# Side-chain swaps in a minibinder against a Halolamina toxin

The target is a PemK/MazF family toxin from a type II toxin-antitoxin system of Halolamina. Its site combines a patch of beta strands with neighbouring loops.

Target sequence: MREIRNGDVIWSEDLYKDGNAGRPLLVIGNAEMTEHGMQFVCVNLTSRGYHEHSIAIKEGEYEDAPLPLESHALPWVFQTLSREHVRSYKTCIVAEKLRTITEAARSYLGREA

Starting binder, 83 residues: MREFYVDFTPFGLPAQRVTIDVRRSGNVTIVIAKLEDGRLLALSKRGDKPPVEPELYDDDDEVKALDVDANALFDLLLRVAAQ

Computed backbone of the complex, before any changes:
């Protein structure tokens, strides 16, 4: 599997129900942990567009093939993964869209209602 | 949306009736087959690049990866949908 970079959409093993169950995640951060290997900060992707403030990722915003269902980033839903939990690379988004989603994710850190 | 009977057994799924939706935009082709159990078998391809790894989506937005020949599955669904 290729080296995972910010902007990659990966398949995670963290969301199990039936064997190979999982969820695509958008990588927005990388951290090298010498005793634990690479760790990735991700935001959730969903095919369900009903979340207010979610960010739709359009077909033209992928560098590789788009995800087949219209995907929405949830920039307030963070997950941290170690390399061993990344099952596969799916695609990647363009840098402009990565910046947009990353800035939205940052805006939720420390936010109060 | 037309129903088709498709032999998915080479890909580890039972032969079954499906509906197939094909969408094209520029050099992107997206193929979505709705299986008898309600799951969506979804693939996409941009130009000559390999398709995104085929996945099954269920009602809870859960995705299962398929370890199959993505090009063969993509081509099969396109051929069937073109009938």
């Amino acid at each position: 599997m290729r080296e995972i970079r910010n902007g990659d959409v990966i398949w995670s093993e963290d969301l199990y129900k039936d064997g190979n169950a999982g969820r695509p995640l958008l990588v927005i951060g990388n951290a090298e942990m010498t005793e634990h290997g690479m760790q990735f900060v991700c935001v959730n992707l969903t095919s369900r567009g009903y979340h207010e403030h979610s960010i739709a990722i359009k077909e033209g915003e992928y560098e590789d093939a788009p995800l087949p269902l219209e995907s929405h980033a949830l920039p307030w839903v963070f997950q941290t993964l170690s390399r061993e939990h990344v099952r596969s690379y799916k695609t990647c988004i363009v840098a402009e869209k990565l910046r947009t989603i990353t800035e939205a994710a940052r805006s939720y850190l420390g936010r109060e209602a | 949306m037309r129903e088709f009977y498709v032999d998915f057994t080479p890909f580890g799924l039972p032969a079954q009736r499906v509906t197939i939706d094909v969408r094209r935009s520029g050099n992107v082709t997206i193929v979505i087959a709705k299986l008898e159990d309600g799951r969506l078998l979804a693939l996409s391809k941009r130009g000559d690049k390999p398709p995104v790894e085929p996945e099954l989506y269920d009602d809870d937005d859960e995705v299962k990866a398929l370890d199959v020949d993505a090009n063969a599955l993509f081509d099969l669904l396109l051929r069937v949908a073109a009938q």

At the start, binder strands 3 and 4 lie against the target loop spanning E59 to L69, strand 5 reaches target K90, and strand 6 pairs with the backbone of target G22. Every structure and outcome here is a computational prediction, and none is an experimental measurement. Each trial alters the best design so far, called the reference, and its swaps carry forward only if they improve on it.

## The strands facing target P68 and W11

Trial 1 swaps E to F at position 55, and predicted binding is improved. The glutamate forms a salt bridge with target K90, whereas the phenylalanine rests against that lysine and also reaches target W11, L67 and P68. Covering this hydrophobic patch appears to be worth more than the charge pair. F55 enters the reference.

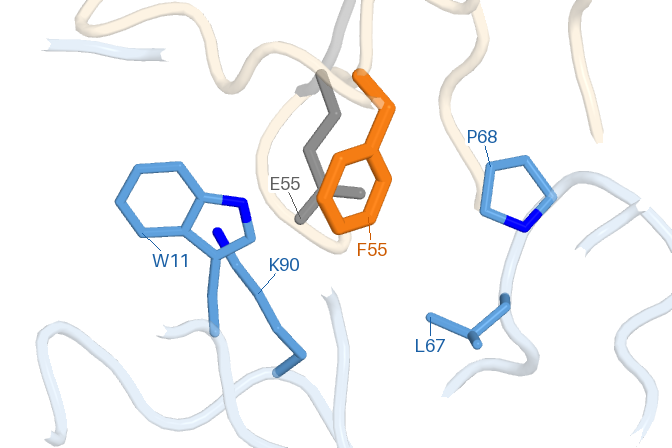
E to F at position 55, with the old side chain gray, the new one orange, and target W11, L67, P68 and K90 blue. In every panel, a dashed line is a polar contact in that particular model; the text counts only contacts that most of the models share.

Trial 2 combines I to T at position 30 with A to P at position 65, and is predicted to diminish binding. The positions still touch target P68 and W11, respectively, but binder F55 loses target L67. Threonine is less hydrophobic and proline lacks a backbone NH for strand pairing, so either could be responsible.

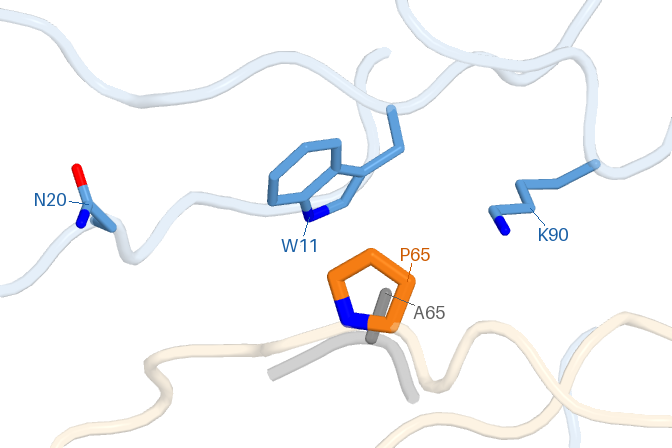
A to P at position 65, beside target W11, N20 and K90.

Trial 3, L to F at position 43, leaves predicted binding essentially unchanged. Both residues only graze target P68 from strand 4, so the ring probably has little surface to cover. The reference keeps leucine.

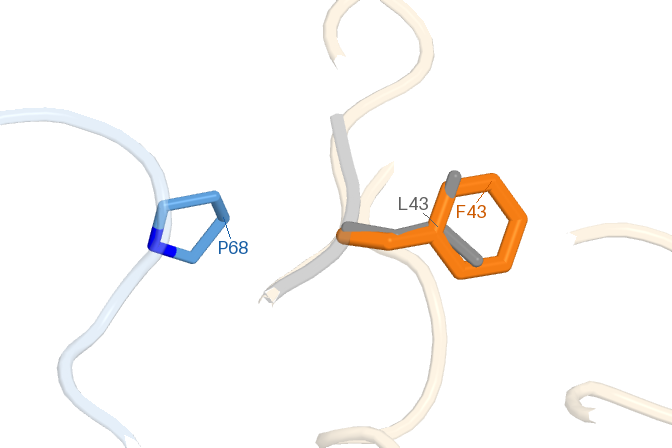
L to F at position 43, with target P68.

Trial 4 pairs D to Y at position 58 with V to H at position 63, and predicted binding stays about level. The tyrosine finds no lasting partner. The histidine keeps valine's backbone hydrogen bond to target G22 and its contact with P24, adding R23. A backbone bond needs no particular side chain, which may explain the tolerance.

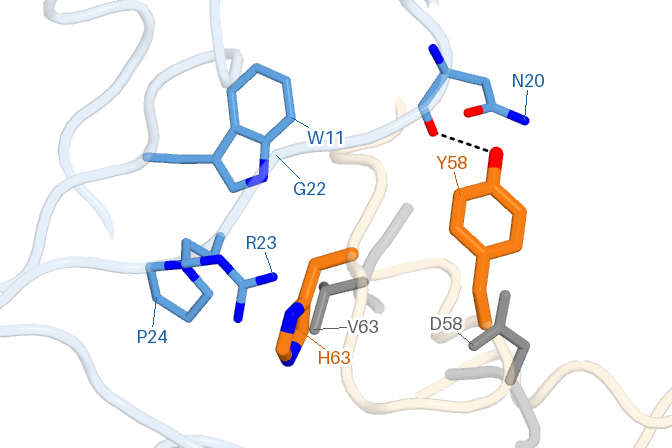
V to H at position 63 and D to Y at position 58, with target G22, R23 and P24.

In trial 5, S to K at position 44 sharply reduces predicted binding. The serine hydrogen-bonds to the backbone of target P66 and sits against P68. With lysine, the binder cannot be placed reliably on the target, perhaps because a long, charged side chain has no room so near the loop.

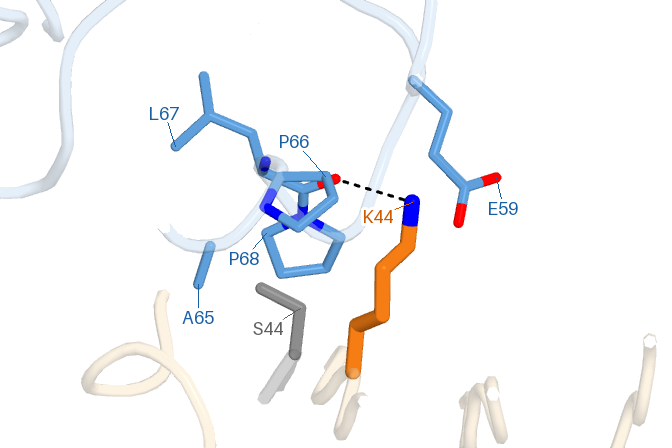
S to K at position 44, by target A65, P66, L67 and P68.

Trial 6 swaps I to P at position 30 and L to I at position 43. Predicted binding is greatly reduced. Binder I30 normally leans on target P68, but this variant yields no dependable complex to inspect. Proline may disrupt strand 3, although its effect is not separated from the other swap.

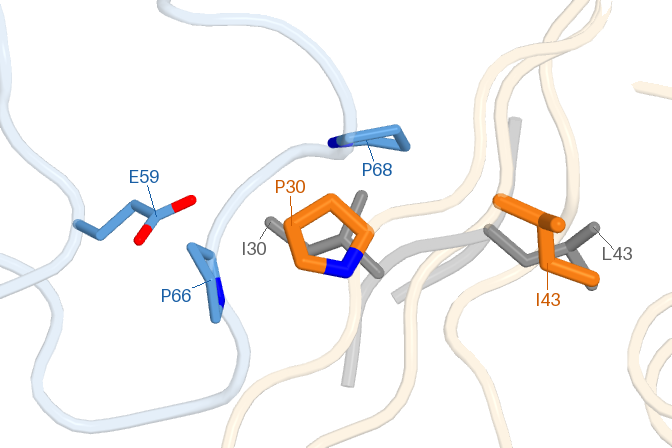
I to P at position 30 and L to I at position 43, with target E59, P66 and P68.

## Strand 6 and its neighbours

Trial 7, E to Y at position 62, is predicted to boost binding. The glutamate's salt bridge to target K17 gives way to a ring that contacts target W11, P24, T46 and S47, with a hydrogen bond to S71. Tyrosine seems suited to this partly nonpolar, partly polar surface. Binder D60 also gains a backbone hydrogen bond to target S47, and this design becomes the reference.

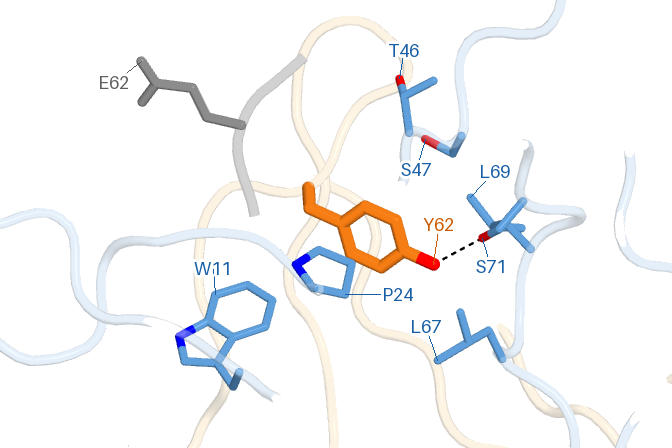
E to Y at position 62, among target W11, P24, T46, S47 and S71.

Trial 8 makes two swaps, S to H at position 44 and V to Q at position 63, and predicted binding falls steeply. Both positions keep their contacts, including hydrogen bonds to the backbone of target P66 and G22, while binder K49 stops resting against target D64. These contacts hardly explain so large a drop, though crowding at position 44 would fit the lysine result.

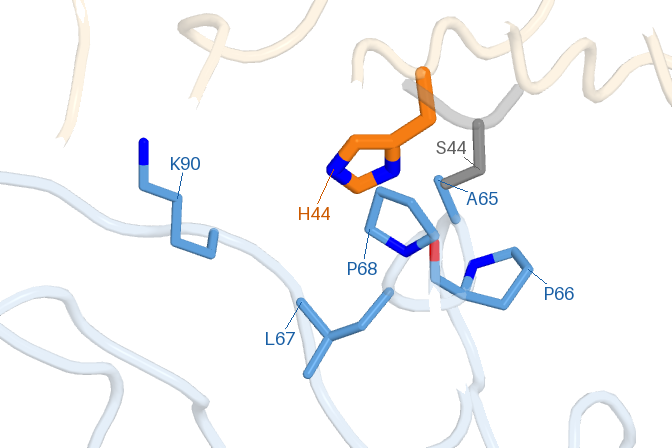
S to H at position 44, with target A65, P66, L67 and P68.

With D to S at position 58 and V to A at position 63, trial 9 reduces predicted binding. Position 58 has no stable partner before or after. The alanine loses the backbone hydrogen bond to target G22, and binder Y62 loses target W11. Alanine favors strands less than valine does, so strand 6 may loosen.

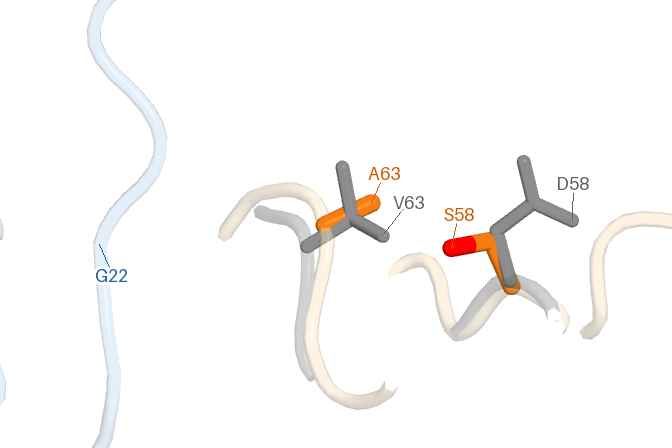
V to A at position 63 and D to S at position 58, with target G22.

Trial 10 swaps D to T at position 61, and predicted binding is reduced. The aspartate forms a salt bridge with target R23 and hydrogen-bonds to T46 and the S47 backbone. Threonine merely brushes target S47 and R48, and binder D59 loses its backbone bond to R48. This polar cluster appears to favor a carboxylate.

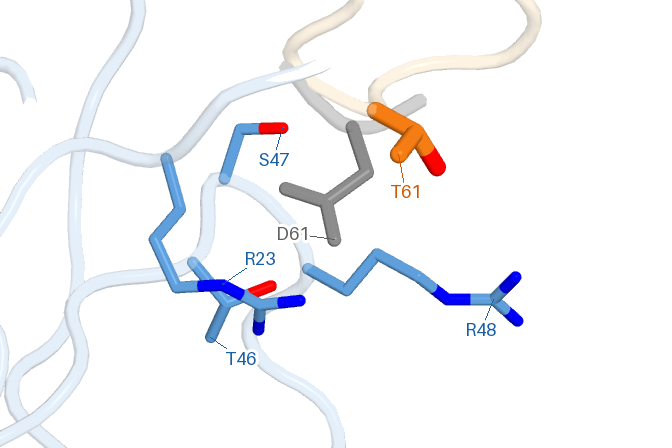
D to T at position 61, near target R23, T46, S47 and R48.

Trial 11 takes D to G at position 60 and Y to E at position 62, which is predicted to diminish binding. The glycine loses the backbone bond to target S47, the glutamate replaces none of the tyrosine's contacts, and binder D61 loses its salt bridge to target R23. Undoing trial 7 probably costs something, and glycine's flexibility may add to it.

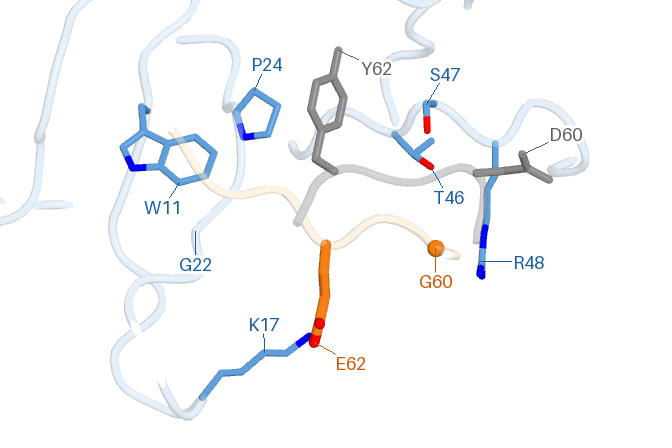
Y to E at position 62 and D to G at position 60, with target W11, P24, T46 and S47.

In trial 12, K to R at position 45 accompanies F to W at position 55, and predicted binding declines. Position 45 still only skims target A65. Tryptophan trades target P68 for P24, while binder Y62 loses target W11 and picks up D14. The larger ring may displace the tyrosine, but neither swap is tested alone.

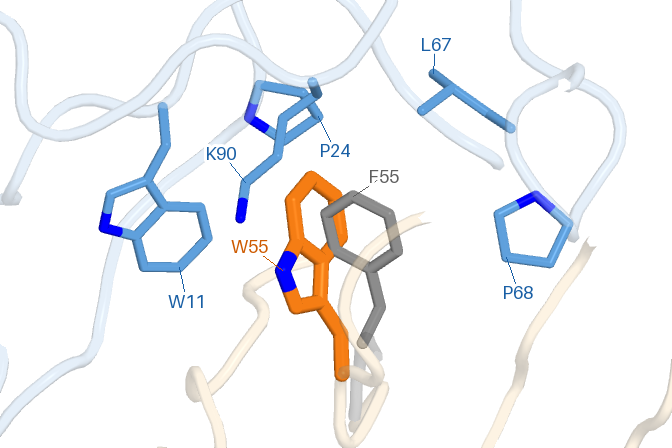
F to W at position 55, among target W11, P24, L67, P68 and K90.

Trial 13 swaps S to Y at position 25 and K to F at position 64. Predicted binding is reduced. The old residues scarcely reach the target, whereas the tyrosine meets target E59 and the phenylalanine meets N20 and A21. However, binder Y62 loses target W11 and S47, and binder D60 loses its bond to S47. The new contacts seem to come at the expense of more useful ones.

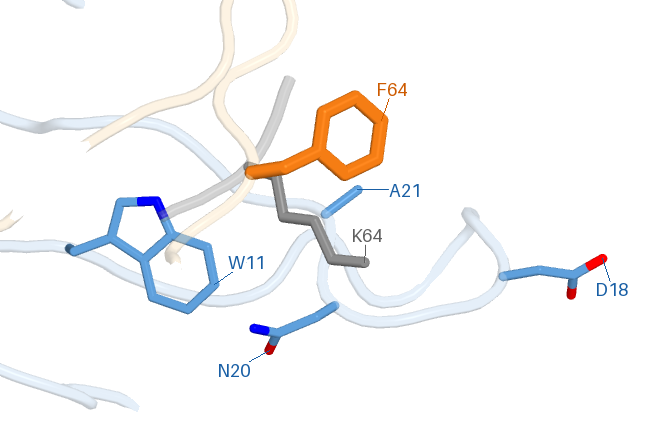
K to F at position 64, beside target W11, D18, N20 and A21.

Trial 14, D to W at position 58 with Y to L at position 62, lowers predicted binding. The tryptophan adds only a faint touch on target A21. Leucine also settles by A21, leaving the tyrosine's site and its bond to target S71, and binder F55 loses target L67 and P68. This suggests that the rings at positions 55 and 62 support each other.

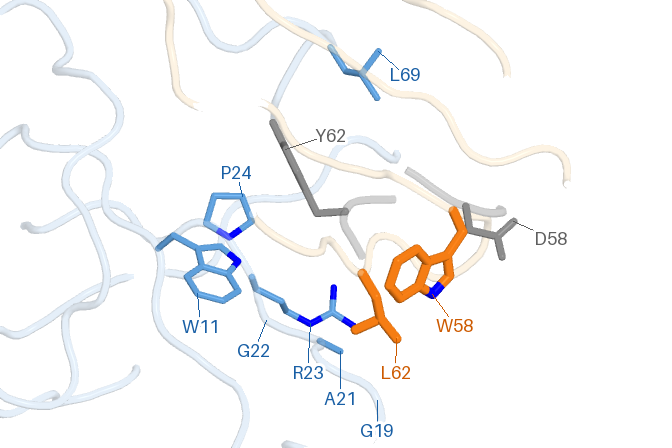
Y to L at position 62 and D to W at position 58, with target W11, A21 and P24.

Trial 15 combines D to E at position 61 with K to A at position 64, and predicted binding is improved. Glutamate keeps the hydrogen bonds to target T46 and the S47 backbone and adds one to the S47 side chain, although the R23 salt bridge goes. Alanine tucks against target N20, where lysine only grazed W11. A longer reach at 61, less bulk at 64, or both may help. Both swaps join the reference.

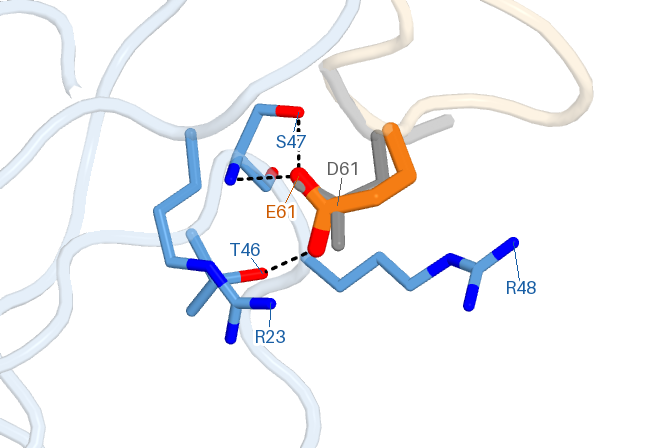
D to E at position 61, near target R23, T46, S47 and R48.

## Outlying positions and the strands along target A65 to P68

Trial 16 swaps R to K at position 17 and E to P at position 36, leaving predicted binding about the same. These positions, in strand 2 and a loop, make no persistent target contact in either form. Neither swap is kept.

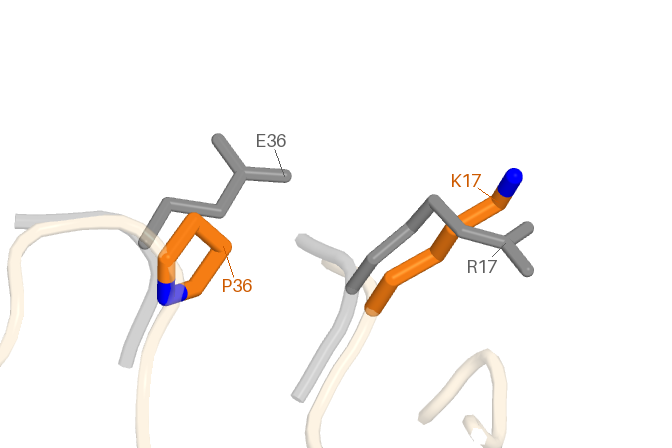
R to K at position 17 and E to P at position 36, with no target residue near enough to draw.

Trial 17 pairs S to V at position 44 with D to Q at position 59, and is predicted to diminish binding. Valine touches target A65, P66 and P68 but lacks a hydroxyl to bond to the P66 backbone. Glutamine keeps the backbone bond to target R48 but gives up the salt bridge that aspartate makes in the reference. Either loss could matter.

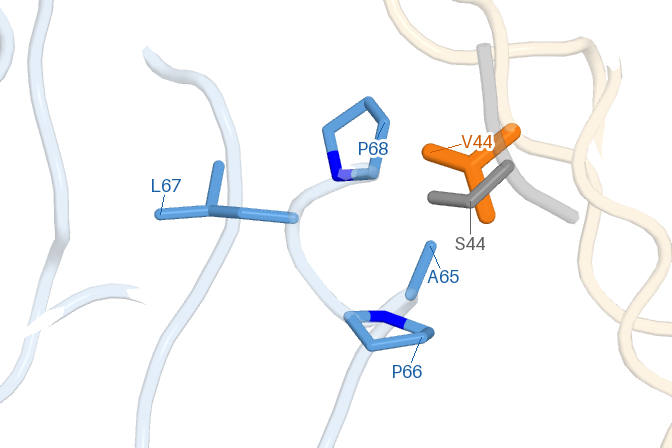
S to V at position 44, against target A65, P66, L67 and P68.

In trial 18, E to L at position 53 and P to A at position 54 are predicted to boost binding. Leucine drops the salt bridge to target K90 but still touches it, adding target A65 and L67. Binder D67 now pairs with K90 and hydrogen-bonds to target S88, while binder P51 meets target Y89. Position 54 stays clear of the target, so any contribution is probably through the shape of strand 5. Both swaps are kept.

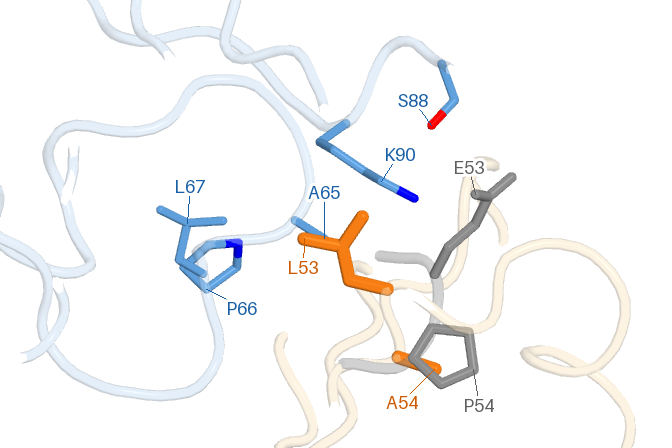
E to L at position 53 and P to A at position 54, with target A65, L67, S88 and K90.

## The whole interface

The trial 18 design is the best overall, with predicted binding greatly improved over the start and a confidently modelled interface. Its new residues are L53, A54, F55, E61, Y62 and A64.

Final binder: MREFYVDFTPFGLPAQRVTIDVRRSGNVTIVIAKLEDGRLLALSKRGDKPPVLAFLYDDDEYVAALDVDANALFDLLLRVAAQ

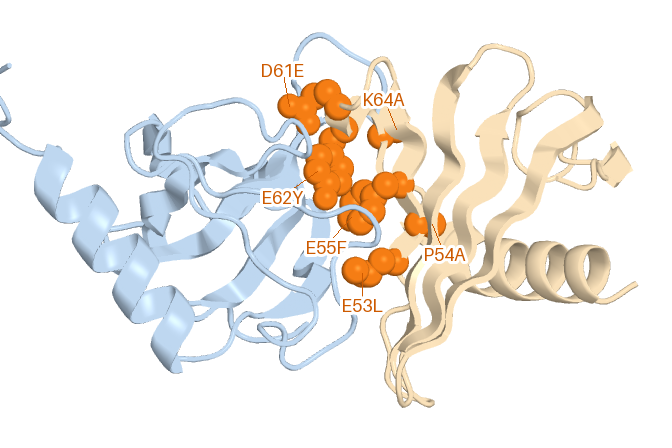
The final complex, with the target pale blue, the binder pale orange, and side chains that differ from the start as orange spheres.

The predictions favor a hydrophobic face on strand 5, with binder L53 and F55 covering the patch formed by target W11, A65, L67, P68 and K90. Nearby, binder position 62 is best served by tyrosine, which offers a ring to target W11 and P24 and a hydrogen bond to S71. Each of these residues replaces a glutamate that formed a salt bridge.

Along the target loops, the predictions favor precise polar contacts: a small serine at binder position 44 for the target P66 backbone, and a carboxylate at 61 for target T46 and S47. The best design also retains binder D59 against target R48, binder R46 bonded to the loop backbone, and nonpolar residues at binder positions 28, 30, 32 and 42 over target P66, P68 and L69.

The predictions argue against larger residues at binder position 44, threonine at 61, and removing the tyrosine at 62. More tentatively, since these swaps come in pairs, they disfavor new prolines in the contacting strands, alanine at 63, and bulky rings such as tryptophan at 55 or phenylalanine at 64, which coincide with binder Y62 losing its hold on target W11.